# Side-chain changes in a minibinder against fungal listerin

The starting design is a 79-residue minibinder with a short N-terminal strand and three helices. Its target comes from fungal listerin, an E3 ubiquitin-protein ligase.

Target sequence: MANEVKVLYMVDEESMEIVVKIPSQYPLQSVEVLDIRKVGVPDAMWRAWILSIQHTIASQNGSITEALALFKKNVSLHFEGVEACAICYSIISVVDRSLPSKACRTCHNRFHPSCIFKWFATSHGSSCPLCRSLF

Starting design: GNFTVKFANFRLLSEEEVEPLRETLRKIRDKDRAAGKGNASLLRIRSMIQDKMSKLPESNPEYIQLKEVLDVVLEQIAQ

The predicted pose of the binder on its target:
Amino acid sequence: MANEVKVLYMVDEESMEIVVKIPSQYPLQSVEVLDIRKVGVPDAMWRAWILSIQHTIASQNGSITEALALFKKNVSLHFEGVEACAICYSIISVVDRSLPSKACRTCHNRFHPSCIFKWFATSHGSSCPLCRSLF
Amino acid sequence: GNFTVKFANFRLLSEEEVEPLRETLRKIRDKDRAAGKGNASLLRIRSMIQDKMSKLPESNPEYIQLKEVLDVVLEQIAQ
């Protein structure tokens, strides 16, 4: 049975989780990183973060602690300053589990792509839901 | 948000886990010695482990496991 490091990050009522499994012959054997749950992060970025953990340990002789500090930094920067979508009032989209990425060019409020698209479709226009300016 | 890192299921290596490790390191040592290379690979492994440990506090569970592995490496070098 191998030791594990569980890494959890809470966003709103959601969480992301990875597990680093430490084999009994570590560091002679590499760690295994398990992708348990991802929220609010594009697939490519998530995969890059996971690979960066393994690269730090295997290629740069970094500690697991050091690799997870880098992971924490990446996660923290990604969510820094993120505010809820003003249409659905959630940070994480229930549709595609993304962050609000579409910004009004006038008031700079951000909306989920699914939320703002639905707004345009139902309002038959392209005005910002908050400031009413052309989006 | 809250970021949490938790070492779970952590325990010291049992003798059942240590014995395969000792066997692996012994084979590495014996191969080098048969090739006239002394303890070359074990010394490289020792340096790798010591470098990782130098970046950690002694209370860290990763440090503790690295120290256990290092002790076995040193045993094999000494024999």

The binder's strand pairs with the target's first strand through backbone hydrogen bonds. Its helices gather around two target loops, one containing Tyr26, Pro27 and Leu28, the other running from Asn61 to Ser63. All structures and effects on binding described here are computed, not measured.

Each mutant is built from, and compared with, the working design, which is the highest-ranked sequence up to that point. Changes are always in the binder.

## Leu13Ile and Leu56Tyr

These two loop leucines rest against the target's Ser24 and Ser63, respectively. Replacing both is predicted to destabilize the complex greatly. Ile13 only grazes Ser24, while Tyr56 hydrogen-bonds to the target's Ser63 and the backbone of Ile64 and Thr65. The new bonds evidently do not ensure a better fit, though either change could be responsible for the loss.

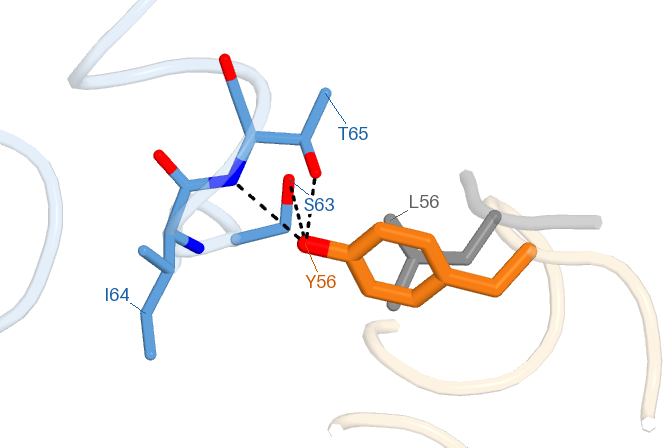
Leu56Tyr beside target Ser63, Ile64 and Thr65, with the old side chain in gray, the new one in orange and target residues in blue. In every panel, a dashed line is a polar contact in that particular model; the text follows the consensus of the predictions, so the two can differ.

## Lys52Glu

Lys52, in the second helix, touches the target's Pro27 and hydrogen-bonds to its Asn61 and the backbone of Gly62. Glutamate here is predicted to destabilize the complex severely, and the binder can no longer be placed reliably. A negative charge may be poorly suited to a site near backbone carbonyls and the binder's own Asp51.

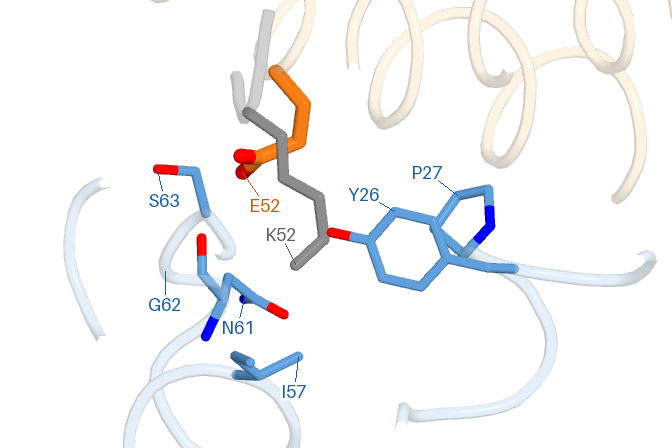
Lys52Glu near target Tyr26, Pro27, Asn61 and Gly62.

## Val5Met, Asn60Ser and Glu62Leu

Val5 contacts target Val7, and Asn60 brushes target Thr65. Glu62 lies against the target's Tyr26, Ser63 and Ile64, hydrogen-bonding to Tyr26 and the Ile64 backbone. The triple mutant is predicted to destabilize the complex. Met5 extends to target Leu68, Ser60 makes no lasting contact, and Leu62 touches only Ile64. Losing the glutamate's hydrogen bonds is a plausible cause, but it is not isolated here.

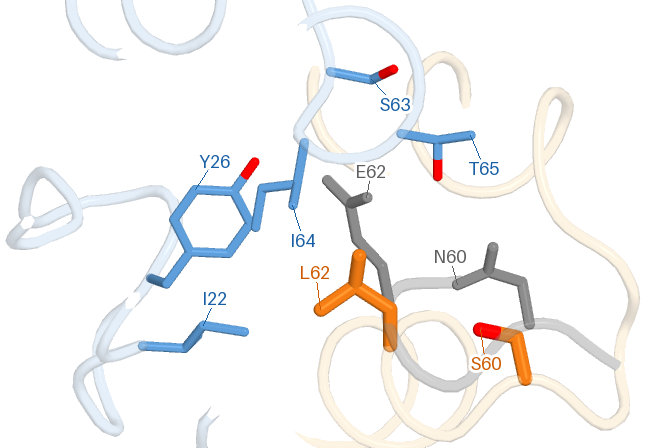
Glu62Leu and Asn60Ser with target Tyr26, Ser63, Ile64 and Thr65.

## Lys55Ile and Glu62Ser

Lys55 forms a salt bridge with target Glu66 and a hydrogen bond to the target's Asn61 backbone, while Glu62 links target Tyr26 and Ile64. A large destabilization is predicted, with no dependable binding arrangement. Isoleucine cannot form a salt bridge, and serine is probably too short to replace glutamate, so both changes may contribute.

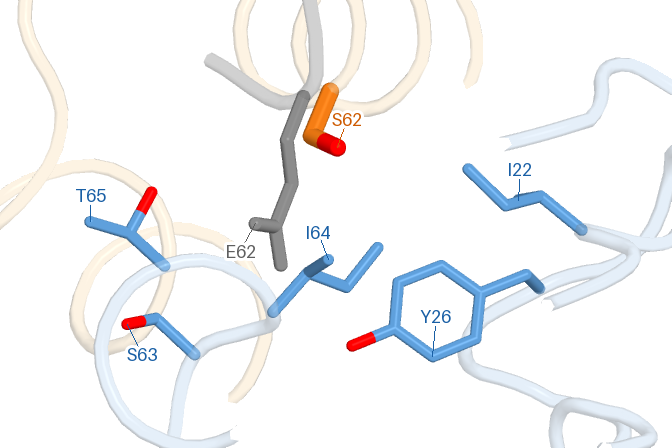
Glu62Ser near target Tyr26, Ser63 and Ile64.

## Asn2Lys and Thr4Ile

Asn2 and Thr4 pair through their backbones with target Met10 and Leu8. Predicted stability is essentially unchanged, so the starting sequence remains the working design. Both backbone pairings survive, as is reasonable for bonds that do not involve the side chains.

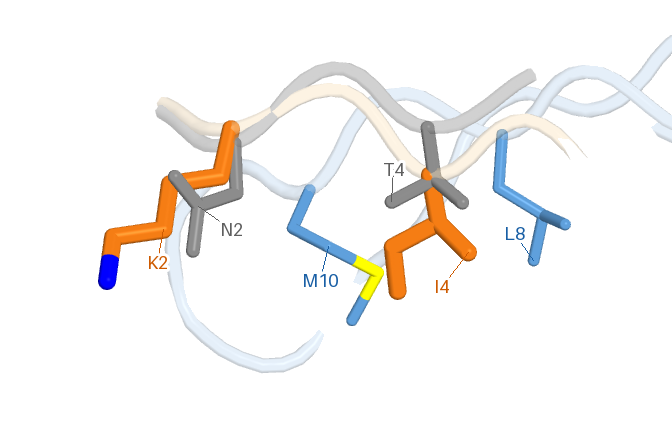
Thr4Ile and Asn2Lys opposite target Leu8 and Met10.

## Phe7Tyr and Ile49Met

Phe7 sits against target Val5, and Ile49 against target Pro27. Together the changes are predicted to stabilize the complex, and this mutant becomes the working design. Both new side chains keep the same partners. Nearby, binder Lys52 trades its contact with Pro27 for a hydrogen bond to target Tyr26. These contacts neither clearly explain the gain nor show which change provides it.

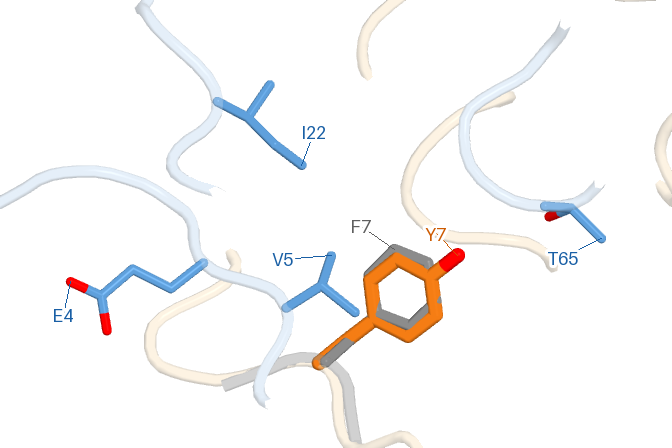
Phe7Tyr with target Glu4, Val5, Ile22 and Thr65.

## Thr4Asn, Met49Ile and Gln65Lys

Thr4 pairs with target Leu8, Met49 touches target Pro27, and Gln65 hydrogen-bonds to target Asn3 and the Pro23 backbone. The complex is predicted to be about as stable as before, and the changes are not kept. Asn4 and Ile49 preserve the old contacts, but Lys65 merely skims the target. The glutamine's bonds may be dispensable, unless another change compensates.

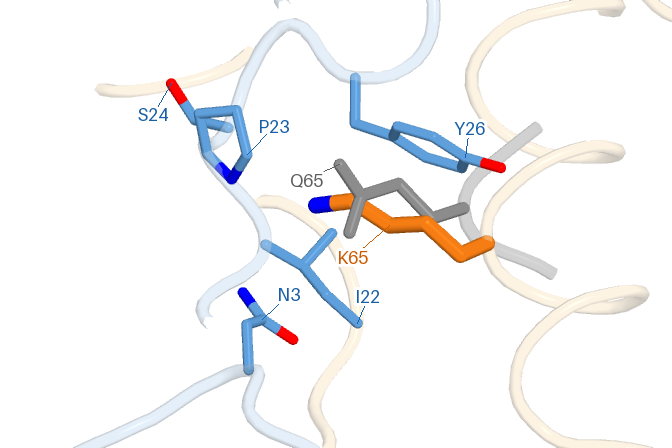
Gln65Lys near target Asn3, Pro23 and Ser24.

## Phe3Tyr

Phe3 nestles among the target's Val7, Tyr9, Phe71 and Lys72. Adding a hydroxyl leaves predicted stability about level, so phenylalanine stays. Tyr3 keeps those neighbors, touches target Val75, and hydrogen-bonds to the target backbone at Leu68 and Lys72. The cost of taking the hydroxyl out of water may cancel what its bonds offer.

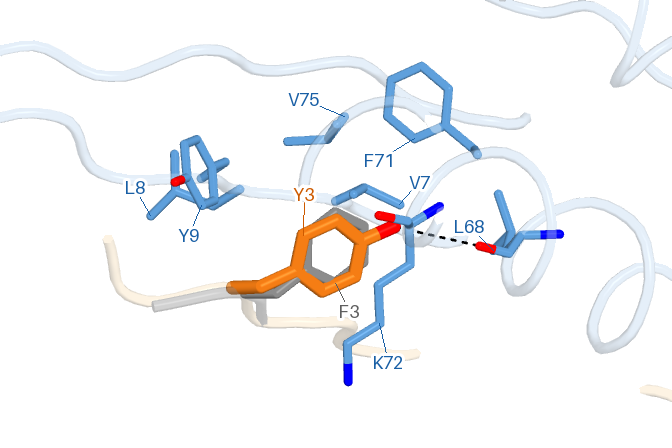
Phe3Tyr among target Val7, Tyr9, Leu68, Phe71, Lys72 and Val75.

## Tyr7Phe, Gln65His and Leu66Met

Tyr7 contacts target Val5, Gln65 bonds to target Asn3 and Pro23, and Leu66 covers target Tyr26 and Pro27. No appreciable shift in stability is predicted, and the working design stands. Phe7 and Met66 retain the same partners, while His65 settles against the target's Ser24 and Tyr26, bonding to the latter's backbone. Preserved nonpolar contacts and a substitute hydrogen bond could account for the tolerance.

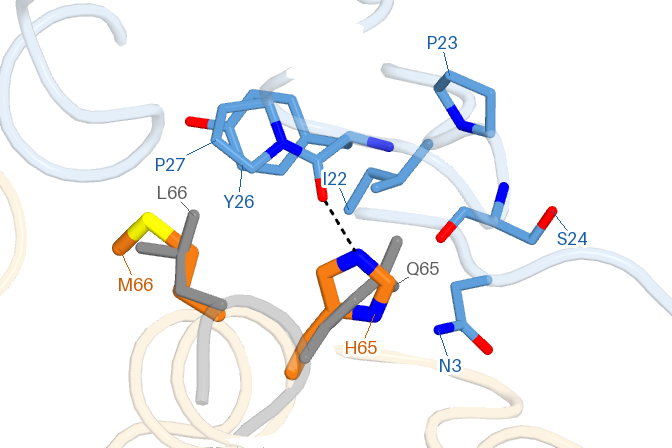
Gln65His and Leu66Met with target Asn3, Pro23, Ser24, Tyr26 and Pro27.

## Leu13Gln and Lys52Leu

Leu13 touches target Ser24. Lys52 now bonds to target Tyr26 and lies along target Asn61 and Ser63. This pair is predicted to destabilize the complex. Gln13 adds a hydrogen bond to the Ser24 backbone, and Leu52 contacts the target from Asn61 to Ser63, but binder Met48 and Asp51 lose their bonds to Asn61. Either that loss or a polar residue at position 13 might be costly.

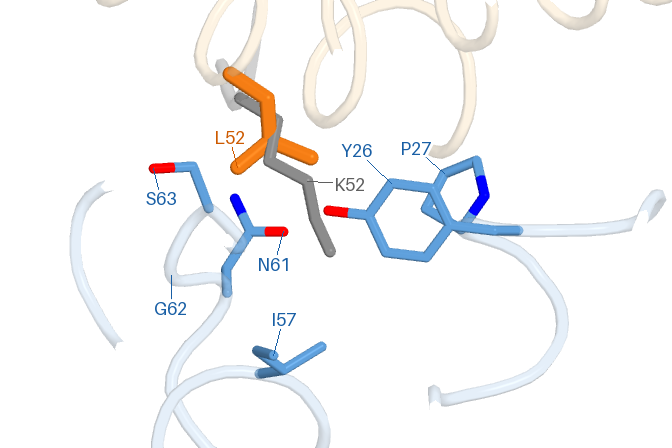
Lys52Leu near target Tyr26, Asn61, Gly62 and Ser63.

## Asn2Lys, Thr4Ile and Pro20Ala

Asn2 and Thr4 pair with target Met10 and Leu8, and the backbone of Pro20 bonds to target Gln25. The combination is predicted to stabilize the complex, and all three changes enter the working design. The backbone bonds persist, Ile4 gains contact with Met10, and binder Leu56 and Glu62 engage target Thr65.

The two strand changes were neutral earlier, which points toward Ala20, a better helix former than proline. However, the background sequence also differs, so the credit remains uncertain.

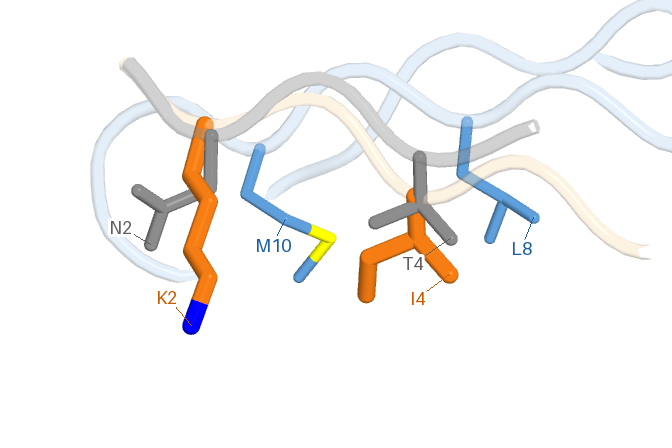
Thr4Ile and Asn2Lys alongside target Leu8 and Met10.

## Lys52Leu

In the current working design, Lys52 leans on target Asn61. Leucine alone has little predicted effect on stability and is not adopted. It lies along the target's Asn61, Gly62 and Ser63, suggesting that this position needs no positive charge. It also casts suspicion on Leu13Gln in the earlier pair, although that was tested in a different background.

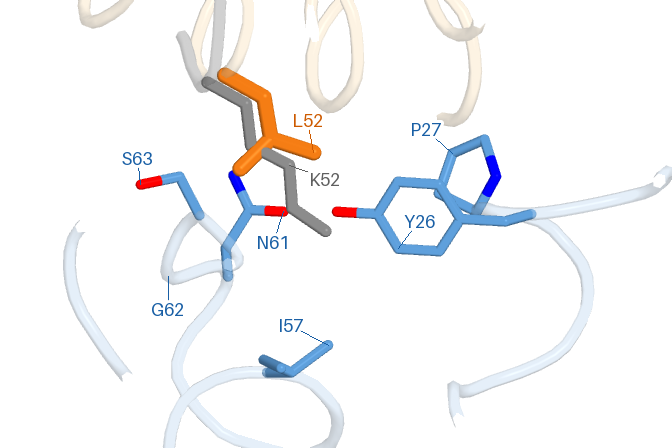
Lys52Leu with target Asn61, Gly62 and Ser63.

## Glu62Gln

Glu62 now hydrogen-bonds to the side chains of target Tyr26 and Thr65 and to the target backbone at Ile64 and Thr65. Its amide counterpart is predicted to destabilize the complex sharply. Gln62 retains contact with Ile64 and a bond to Thr65, but loses the Tyr26 and backbone bonds. Since the two side chains are similar in size, the site probably needs the carboxylate, which accepts hydrogen bonds at both oxygens.

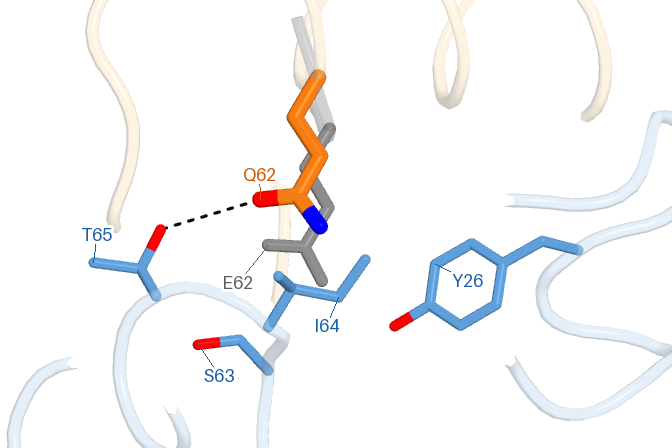
Glu62Gln with target Tyr26, Ser63, Ile64 and Thr65.

## Glu62Asn

The same glutamate, linking target Tyr26 with Ile64 and Thr65, is exchanged for a shorter amide. The prediction is a much less stable complex. Asn62 touches only Ile64 and makes no hydrogen bonds to the target. Like the leucine, serine and glutamine tried here, it lacks the charged acceptor that this site appears to favor.

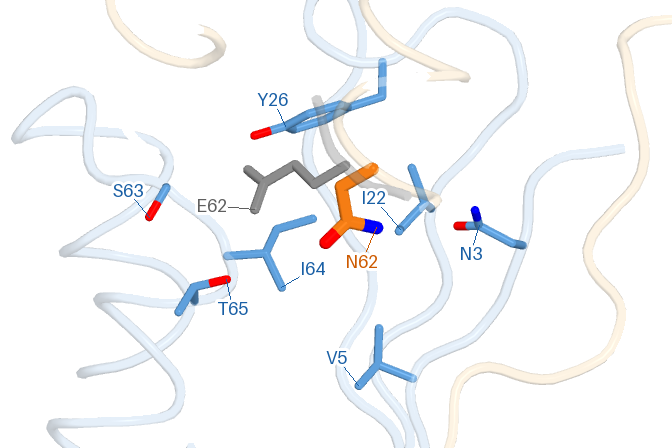
Glu62Asn near target Tyr26, Ser63, Ile64 and Thr65.

## Ala8Pro

Ala8, in the loop after the binder's strand, makes a backbone hydrogen bond with target Glu4. Proline is predicted to stabilize the complex and joins the working design. The hydrogen bond disappears, but the ring rests against the target's Glu4 and Lys6. Proline restricts backbone motion, so it may also hold the loop in a shape suited to binding.

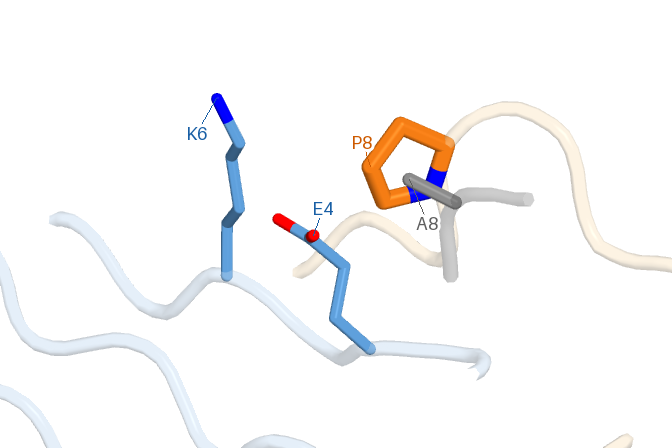
Ala8Pro beside target Glu4 and Lys6.

## Phe3Ile and Phe10Met

Phe3 contacts the target's Tyr9, Lys72 and Val75, and Phe10 contacts target Asn3. Removing both rings is predicted to destabilize the complex. The replacements reach the same partners, though binder Ile4 loses touch with target Met10. Aromatic rings may fill these sites more fully, but the two changes cannot be judged separately.

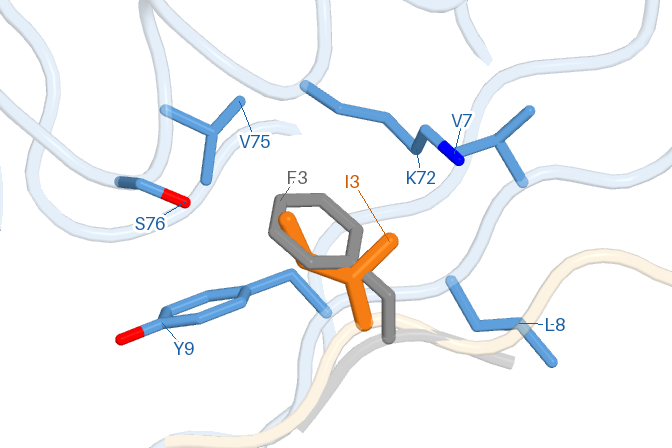
Phe3Ile among target Tyr9, Lys72 and Val75.

## Met49Ile

Met49 lies against target Pro27. Restoring isoleucine leaves the complex about equally stable in the prediction, and methionine is retained. Ile49 touches the same proline, so either nonpolar side chain seems adequate. This hints that Tyr7 supplied the earlier gain, although a mutant that included its reversal was also neutral.

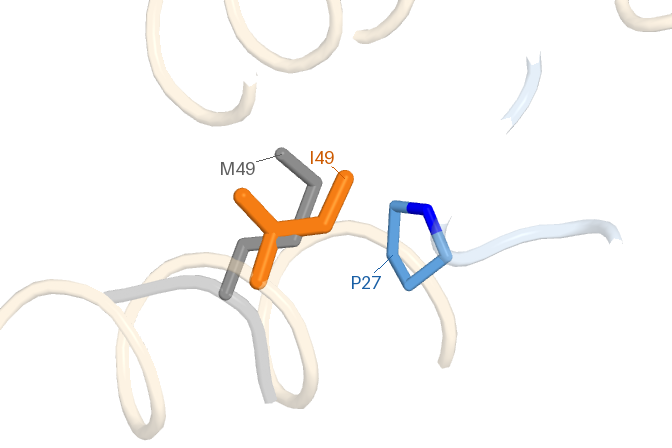
Met49Ile beside target Pro27.

## The final design

The best design overall carries Asn2Lys, Thr4Ile, Phe7Tyr, Ala8Pro, Pro20Ala and Ile49Met. It is predicted to form a far more stable complex than the starting design, with a confidently modelled interface.

Final sequence: GKFIVKYPNFRLLSEEEVEALRETLRKIRDKDRAAGKGNASLLRIRSMMQDKMSKLPESNPEYIQLKEVLDVVLEQIAQ

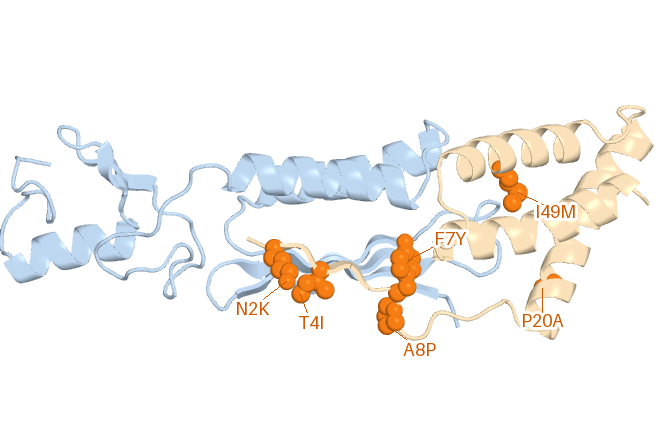
The whole final complex, with the target in pale blue, the binder in pale orange and side chains that differ from the start as orange spheres.

## What this target wants from a binder

The predictions most clearly favor glutamate at binder position 62, accepting hydrogen bonds from target Tyr26, Thr65 and the adjoining backbone. Even closely related amides are poor substitutes. Nearby, position 52 tolerates lysine or leucine, but glutamate is best avoided. Keeping Lys55 opposite target Glu66, along with Leu13 and Leu56, is prudent, although the evidence comes only from combined changes.

Along the target's first strand, the predictions favor continued backbone pairing followed by proline at binder position 8. Positions 2 and 4 accept some variety, while aromatic rings remain the safer choice at 3, 7 and 10. The target's Tyr26, Pro27 and Leu28 are covered by nonpolar binder residues, including methionine or isoleucine at 49 and leucine or methionine at 66. Alanine at 20 belongs to a favored combination. Extra hydrogen bonds alone, such as those from tyrosine at 3, bring no dependable gain in predicted stability.